# Fitting a minibinder to a phosphoribosyltransferase domain

Burying a nonpolar surface is favorable, but stripping water from a charged group is costly unless something replaces it. The site considered here, on a phosphoribosyltransferase domain-containing protein from Bacillota, poses both problems at once: leucine, isoleucine and aromatic rings lie among arginines and glutamates. All the structures and binding outcomes described are computed predictions, and none comes from an assay.

Target sequence: MKCGKPLREEEREYCADCARHELAFDQGRSLYLHTALVQRAIYQFKFHNKRYYAEIFAREMASRYGKWIRRWEIEEIVPVPLHPSRKRTRGFNQAELLAKALGELSGIPVEPKAVRRIRKTKYQKQLDDAGRRQNLKGAFSVVPGWKPKRCILVVDDIYTTGNTIHRTAEALKKAGVQKVYFLTISIGQGL

Starting binder, 64 residues: DKFKKILRELKKKGILSEDVVKRLEEFFSSNGKSPDAIFILKLLFRDAKRQGISFNEAVEKFLQ

Computed backbone of the complex, before any changes:
Amino acid sequence: MKCGKPLREEEREYCADCARHELAFDQGRSLYLHTALVQRAIYQFKFHNKRYYAEIFAREMASRYGKWIRRWEIEEIVPVPLHPSRKRTRGFNQAELLAKALGELSGIPVEPKAVRRIRKTKYQKQLDDAGRRQNLKGAFSVVPGWKPKRCILVVDDIYTTGNTIHRTAEALKKAGVQKVYFLTISIGQGL
Amino acid sequence: DKFKKILRELKKKGILSEDVVKRLEEFFSSNGKSPDAIFILKLLFRDAKRQGISFNEAVEKFLQ
Repeated sequence: MKCGKPLREEEREYCADCARHELAFDQGRSLYLHTALVQRAIYQFKFHNKRYYAEIFAREMASRYGKWIRRWEIEEIVPVPLHPSRKRTRGFNQAELLAKALGELSGIPVEPKAVRRIRKTKYQKQLDDAGRRQNLKGAFSVVPGWKPKRCILVVDDIYTTGNTIHRTAEALKKAGVQKVYFLTISIGQGL
Repeated sequence: DKFKKILRELKKKGILSEDVVKRLEEFFSSNGKSPDAIFILKLLFRDAKRQGISFNEAVEKFLQ
């Protein structure tokens, strides 16, 4: 099942509305519903340089979802890539910090740079505007030389529409990955 | 409710003031007494340690 609705407060599953869009990931879990309280904590993580929050969130992921990580037979953990414009303003990737912390706790290798967001050149943007709107928000690709594993765990901070995780999973599967799973701190929309 | 029980113990021990406990309960009442609230207390405890301030002060700052 690609998505499930939240069943209990301590478990959050991605909901079933994903089926309408043929999503590339196979299954995922989120620690928390994206309440105002949780949003405030994630904001501190993102914008007030509380990088140690990554270890705390990863410890909760390992505690709650360690059995799922083993069942999924995860071979490598990959963070959702940061948009290039946000890298300029923030200087770090929260998903990367989460992935590294979870990898240390679970004993699973992490590839922080496996997937990146590609900025289109001015020329490429002009070609896309000639009647197609594909990849208007930038494209996701696997970096050259990365060798696909069979089962990958994608990590991000917030699941909203699922677009970013979908695009990450799509790029991974195009490169030969068979199963893509995800974990996030919180989930909103589609509950 | 585990969250309320934790808050009562922290108040009893003088770790959190009555005002802070009341504000925490009000802040979380709209969301129920969920594991999210207990997790946030864990974060704030680490914030207090990192900043060299009391837990009560860290919670006050978070609630602002």

The binder initially meets the target mostly through its third helix. Binder Phe27, Phe28, Ile40 and Phe62 gather around target Leu37, while binder Phe39 and Leu43 rest on target Ile56 and nearby rings. Each candidate adds binder mutations to the baseline, the best design so far, and is compared with it.

## D47E

With D47E, predicted affinity is essentially unchanged. Asp47, in binder helix 3, hydrogen-bonds to target Tyr52 and Tyr53 and forms a salt bridge with Lys50. The longer glutamate, in a different pose, instead touches target Tyr52 and Ile56 and pairs with Arg59. One set of contacts seems to offset the other, and the baseline keeps aspartate.

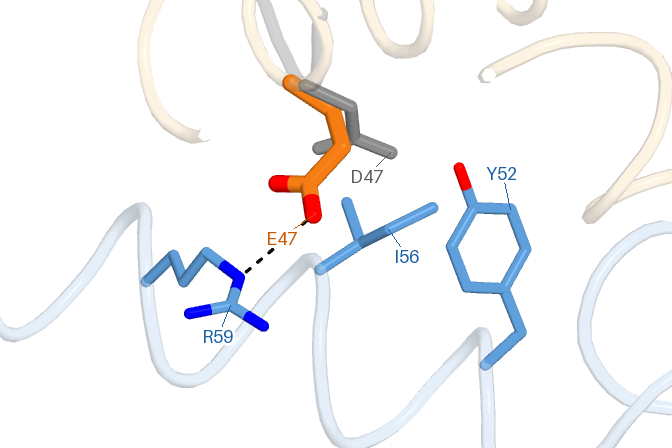
D47E near target Tyr52, Ile56 and Arg59, with the old binder laid onto the new pose, the old side chain gray, the new one orange and target residues blue. Here and below, any dashes link polar atoms that lie close in one sampled model; the text follows the consensus of the predictions, so the two can differ.

## P35A+F39D+I40D+D47G

P35A+F39D+I40D+D47G comes out behind in the prediction, with no reliable pose. Binder Pro35 has no steady target contact, but Phe39 covers target Tyr32, Ile56, Phe57 and Glu60, and Ile40 touches target Leu37. Placing carboxylates against largely nonpolar surfaces is probably costly, and glycine removes the bonding side chain of binder Asp47. No single mutation can be blamed, and all are dropped.

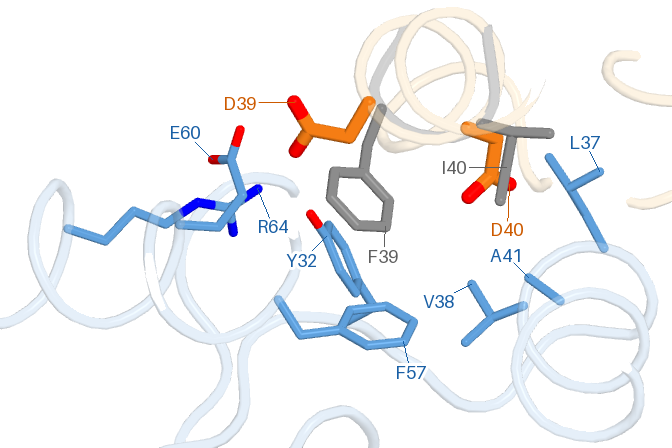
F39D+I40D, with the candidate laid onto the earlier pose, near target Tyr32, Leu37, Phe57 and Glu60.

## S34D

S34D leaves the prediction about level and is not kept. Ser34 sits in a binder loop without a lasting target contact. The candidate's pose is uncertain, so the role of the added charge is unknown.

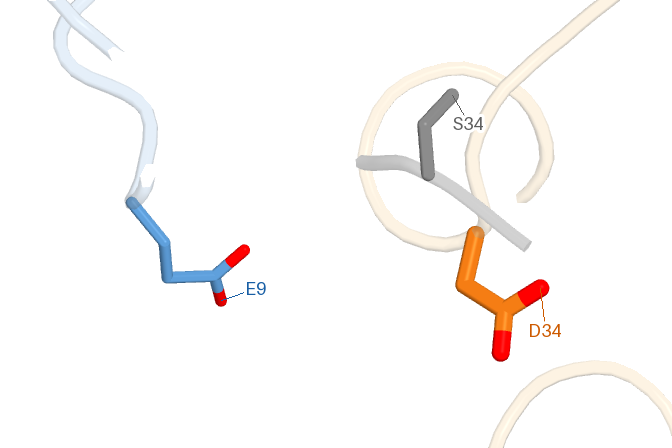
S34D shown with target Glu9.

## A37N

Predicted affinity hardly moves with A37N. Ala37, in binder helix 3, only grazes target Leu37, and no dependable pose shows where the larger, polar asparagine goes. Alanine stays.

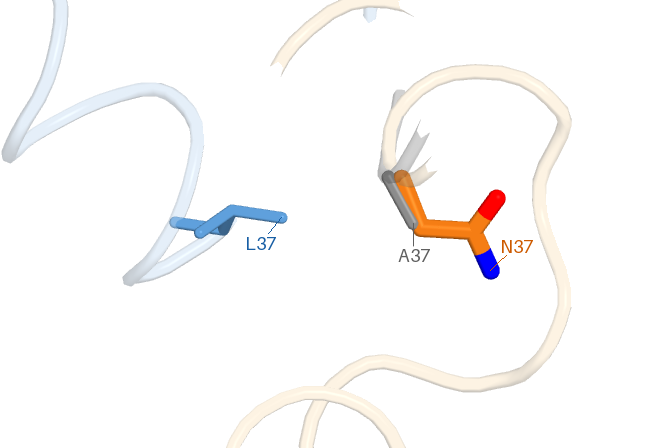
A37N beside target Leu37.

## Q64H

Q64H comes out neither ahead nor behind in the prediction. At the binder's C-terminus, glutamine and histidine both just brush target Arg40. The salt bridge from binder Lys42 to target Glu60 disappears without evident cost, and the baseline stands.

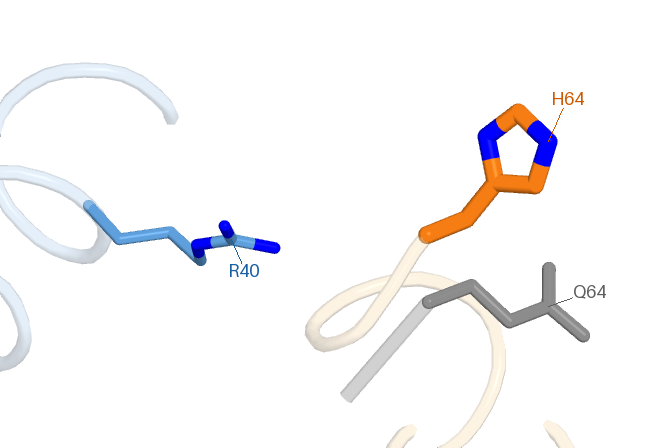
Q64H beside target Arg40.

## F27L

F27L raises predicted affinity sharply and becomes the baseline. In binder helix 2, Phe27 lies against target Leu37 and Arg40, whereas leucine lies against Ala36 and Leu37. Elsewhere, binder Phe3 reaches target Leu37, binder Lys33 meets target Leu33, and binder Asp36 hydrogen-bonds to the backbone of that same Leu33. A few contacts lapse, including that of binder Asp36 with target Val38. The smaller nonpolar side chain plausibly lets this part of the binder seat more closely.

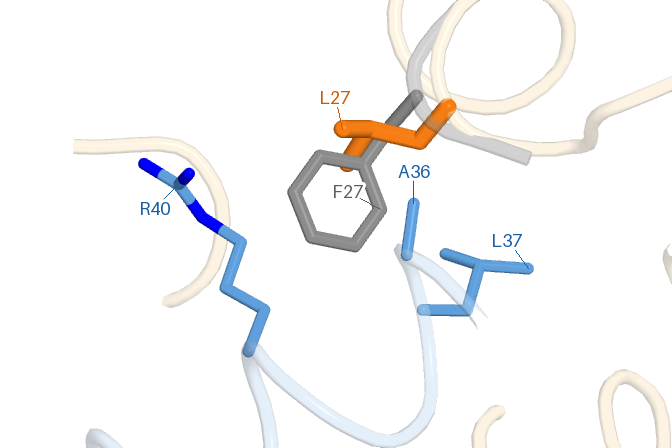
F27L near target Ala36, Leu37 and Arg40, with the old binder laid onto the new pose.

## D36W

D36W falls far behind in the prediction and is discarded. Asp36, early in binder helix 3, touches target Tyr32 and bonds to the backbone of Leu33. Tryptophan is much bulkier and lacks the carboxylate oxygens that can accept such a bond. That is a likely explanation, though no convincing pose emerges to check it.

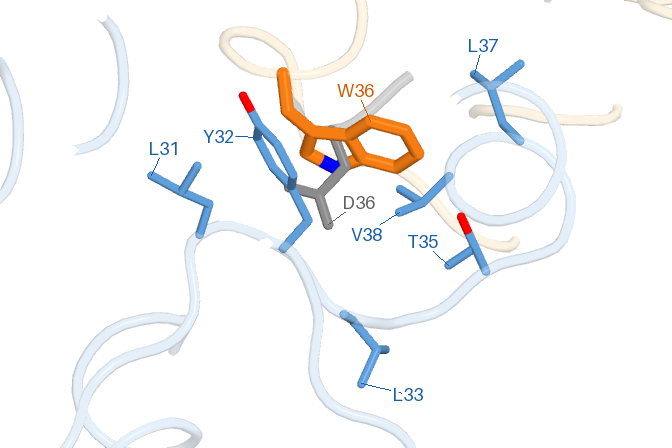
D36W among target Leu31, Tyr32, Leu33 and Val38.

## F39H

F39H comes out ahead in the prediction and joins the baseline. Phe39, in binder helix 3, spans target Tyr32, Ile56, Phe57 and Glu60. Histidine keeps only the Tyr32 contact of these and adds a hydrogen bond to target Arg64. Binder Ile40 now reaches target Ala41 and binder Leu43 reaches target Phe57, while binder Phe28 leaves target Leu37. A smaller, polar ring may suit this partly charged spot while letting its neighbors cover the nonpolar surface.

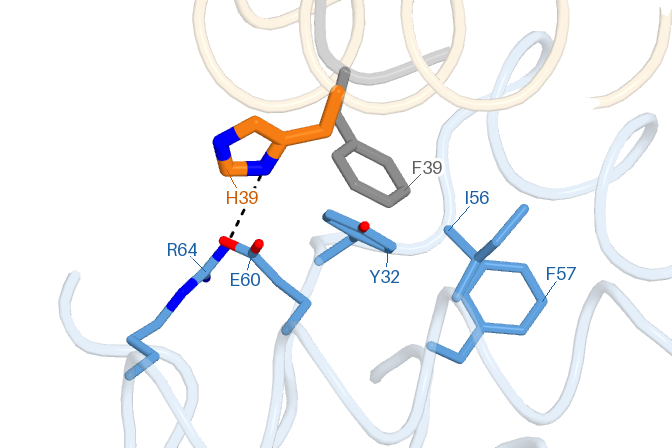
F39H with target Tyr32, Ile56, Phe57, Glu60 and Arg64.

## L27W

Under L27W, predicted affinity falls steeply. Binder Trp27 still touches target Leu37 and adds Arg40, and binder Asn31 gains contact with target Ala36. However, the baseline's salt bridge from binder Asp36 to target Arg12 is lost, as are the packing of binder Ile40 on target Ala41 and the backbone hydrogen bond from binder Leu63 to target Arg40. Leucine outperforms both aromatic residues here, suggesting that bulk disturbs the surrounding fit, and it stays.

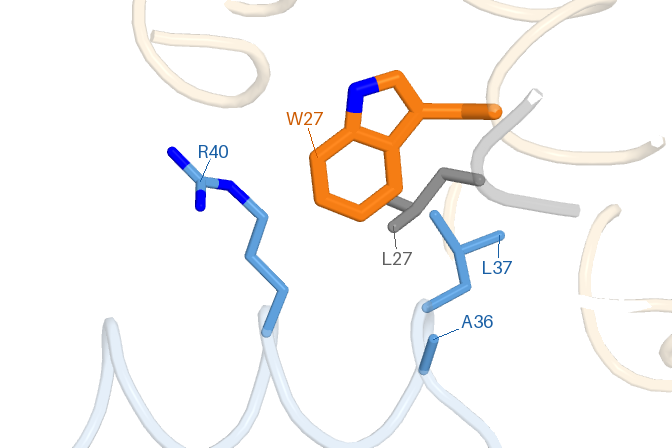
L27W against target Ala36, Leu37 and Arg40.

## K33E+L43F+R46K+L63N

The candidate K33E+L43F+R46K+L63N lands well behind in the prediction and has no trustworthy pose. It reverses the charge of binder Lys33, which touches target Leu33, and enlarges binder Leu43, which fits against target Tyr53, Ile56 and Phe57. Binder position 46 stays positive near target Arg59, and position 63, whose backbone bonds to target Arg40, turns polar. Crowding at position 43 is conceivable, but the effects cannot be separated. None is retained.

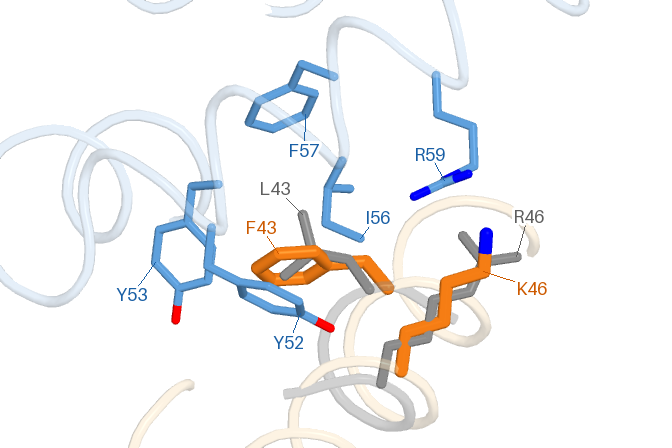
L43F+R46K near target Tyr52, Tyr53, Ile56, Phe57 and Arg59.

## F3N

F3N brings a large drop in predicted affinity and is rejected. Phe3, in binder helix 1, makes only slight contact with target Leu37 in this baseline. Asparagine makes no steady target contact, and the pose changes. So small a lost contact hardly explains the outcome; perhaps the ring also supports the binder's own fold.

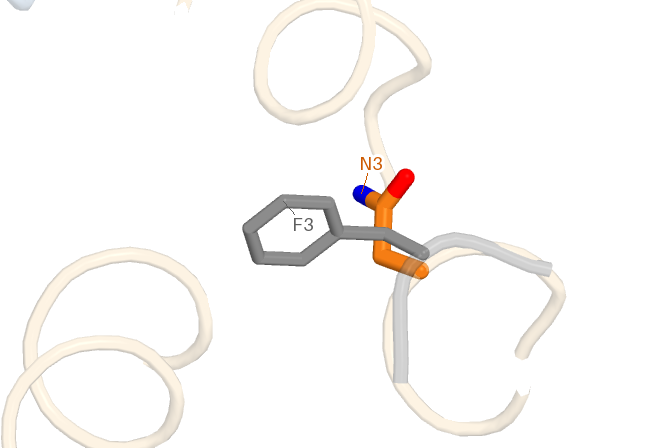
F3N, with the old binder laid onto the new pose and no target residue close enough to draw.

## N31L

With N31L, the candidate trails far behind in the prediction, and its pose is unresolved. Asn31, in binder helix 2, rests on target Thr35 and hydrogen-bonds to the backbone of Ala36. Leucine has a similar size but no polar group, so it may leave that backbone without a partner. The baseline is unchanged.

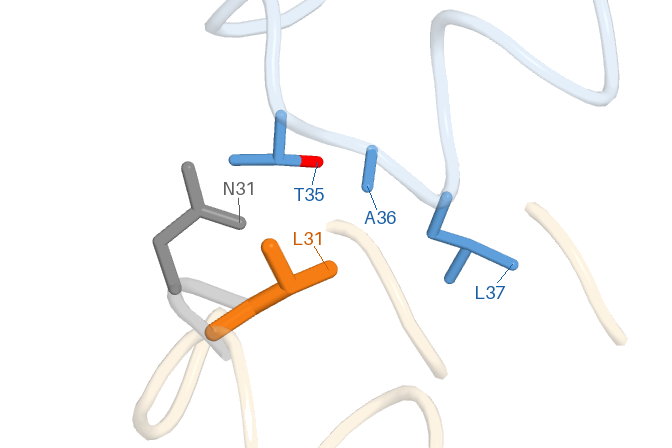
N31L next to target Thr35, Ala36 and Leu37.

## F28Y+N31S+K33N+R46E

Predicted affinity rises with F28Y+N31S+K33N+R46E, and all four mutations enter the baseline. Binder Tyr28 skims target Leu37, where Phe28 had lost steady contact. Binder Ser31 preserves asparagine's interactions with target Thr35 and Ala36, while binder Asn33 gives up lysine's contact with target Leu33. Binder Glu46 still touches target Ile56 but replaces a like-charge encounter with Arg59 by a salt bridge.

That charge reversal is an appealing explanation, but no candidate isolates it, and other contacts shift too. Binder Ile40 gains target Val38, binder Arg50 approaches the like charge of target Arg59, and hydrogen bonds are lost from binder His39 to target Arg64 and from the backbone of binder Gln64 to target Arg40.

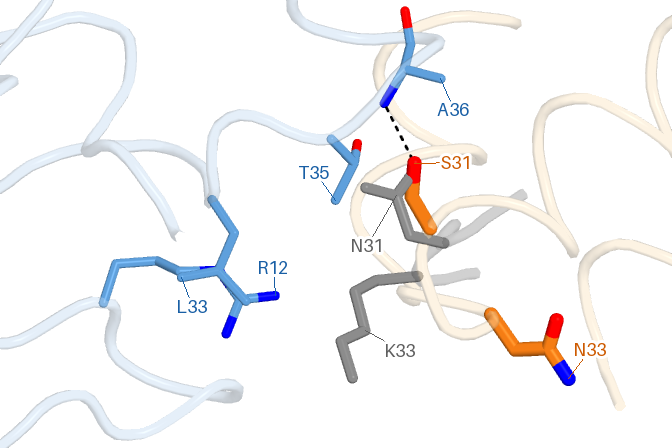
N31S+K33N near target Arg12, Leu33, Thr35 and Ala36.

## D36W+E46W+L63E+Q64D

D36W+E46W+L63E+Q64D sends predicted affinity down sharply and yields no credible pose. The tryptophans remove the binder carboxylates that pair with target Arg12 and Arg59, while the other mutations add acids to the binder's tail near target Arg40. D36W was very unfavorable alone and could account for the fall, so little is learned about the rest. The set is dropped.

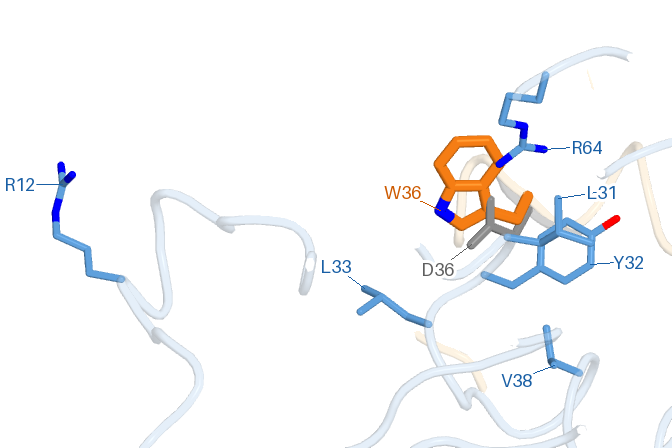
D36W among target Arg12, Tyr32, Leu33 and Val38.

## K61E

The prediction stays roughly even with K61E. Lys61, in binder helix 4, is at the edge of contact with target Gln44. Glutamate forms a salt bridge with target Lys50, while binder Leu27 loses contact with target Arg40. A new ion pair need not bring a net gain, and lysine remains.

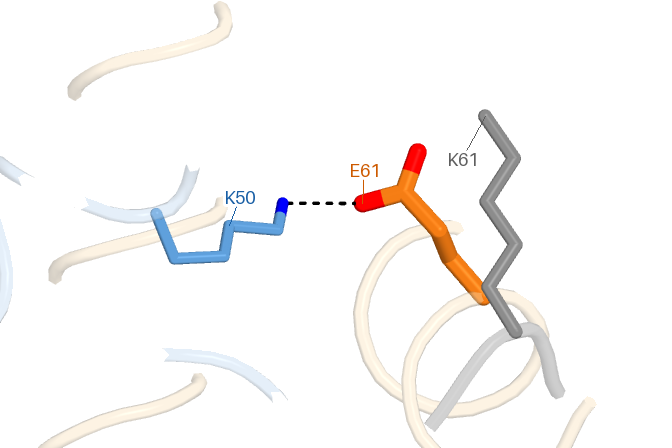
K61E with target Lys50.

## D36E

D36E comes out far behind in the prediction and is not adopted. Binder Glu36 keeps the charge and the contact with target Tyr32, yet loses both the Arg12 salt bridge and the Leu33 backbone bond. A new hydrogen bond from binder Gln51 to target Tyr52 does not compensate. One extra methylene apparently misplaces the carboxylate.

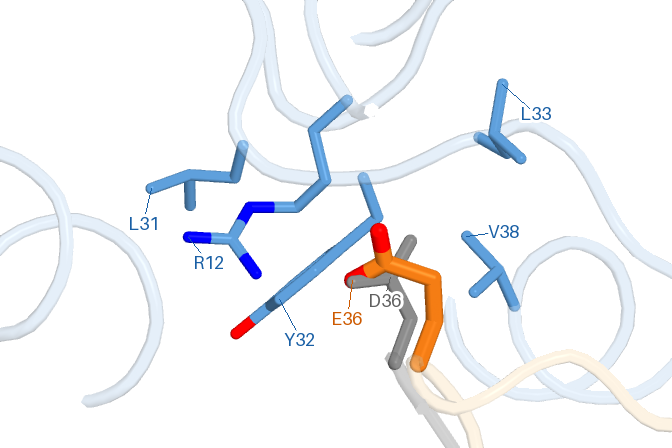
D36E among target Arg12, Tyr32, Leu33 and Val38.

## The resulting design

The best design carries F27L+F28Y+N31S+K33N+F39H+R46E. It is far ahead of the start in predicted affinity, and its interface is modelled with confidence.

Final sequence: DKFKKILRELKKKGILSEDVVKRLEELYSSSGNSPDAIHILKLLFEDAKRQGISFNEAVEKFLQ

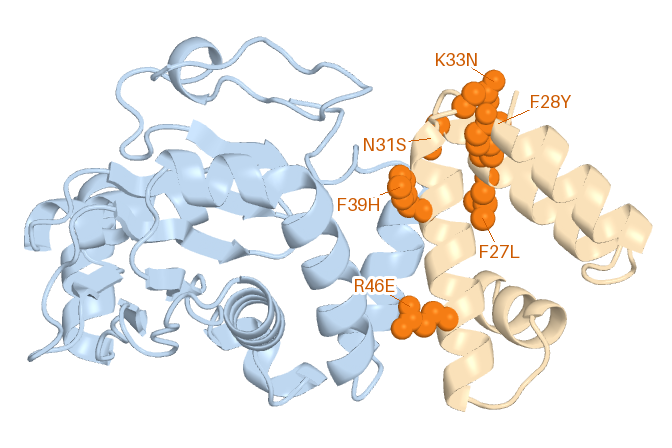
The whole final complex, with the target pale blue, the binder pale orange and side chains that differ from the start as orange spheres.

## What this target wants from a binder

The predictions favor nonpolar cover for target Leu37, supplied by binder Phe3, Leu27, Ile40 and Phe62, with leucine preferred to a large ring at position 27. Binder Leu43 covers a second patch at target Tyr53, Ile56 and Phe57. At binder position 39, histidine is favored over phenylalanine beside target Tyr32.

Around these patches, the predictions favor well-placed polar groups. Binder position 36 needs aspartate's short reach to target Arg12 and the Leu33 backbone, and position 31 suits asparagine or serine bonding to the backbone of target Ala36. Binder Asp47 engages target Tyr52 and Tyr53, though glutamate is tolerated. An acid at binder position 46 complements target Arg59, but its individual benefit is untested.

The changes to avoid in the binder, according to the predictions, are tryptophan at 27 or 36, glutamate at 36, leucine at 31, asparagine at 3 and, less certainly, acids at 39 and 40. The single mutations tried at 34, 37, 61 and 64 make little predicted difference.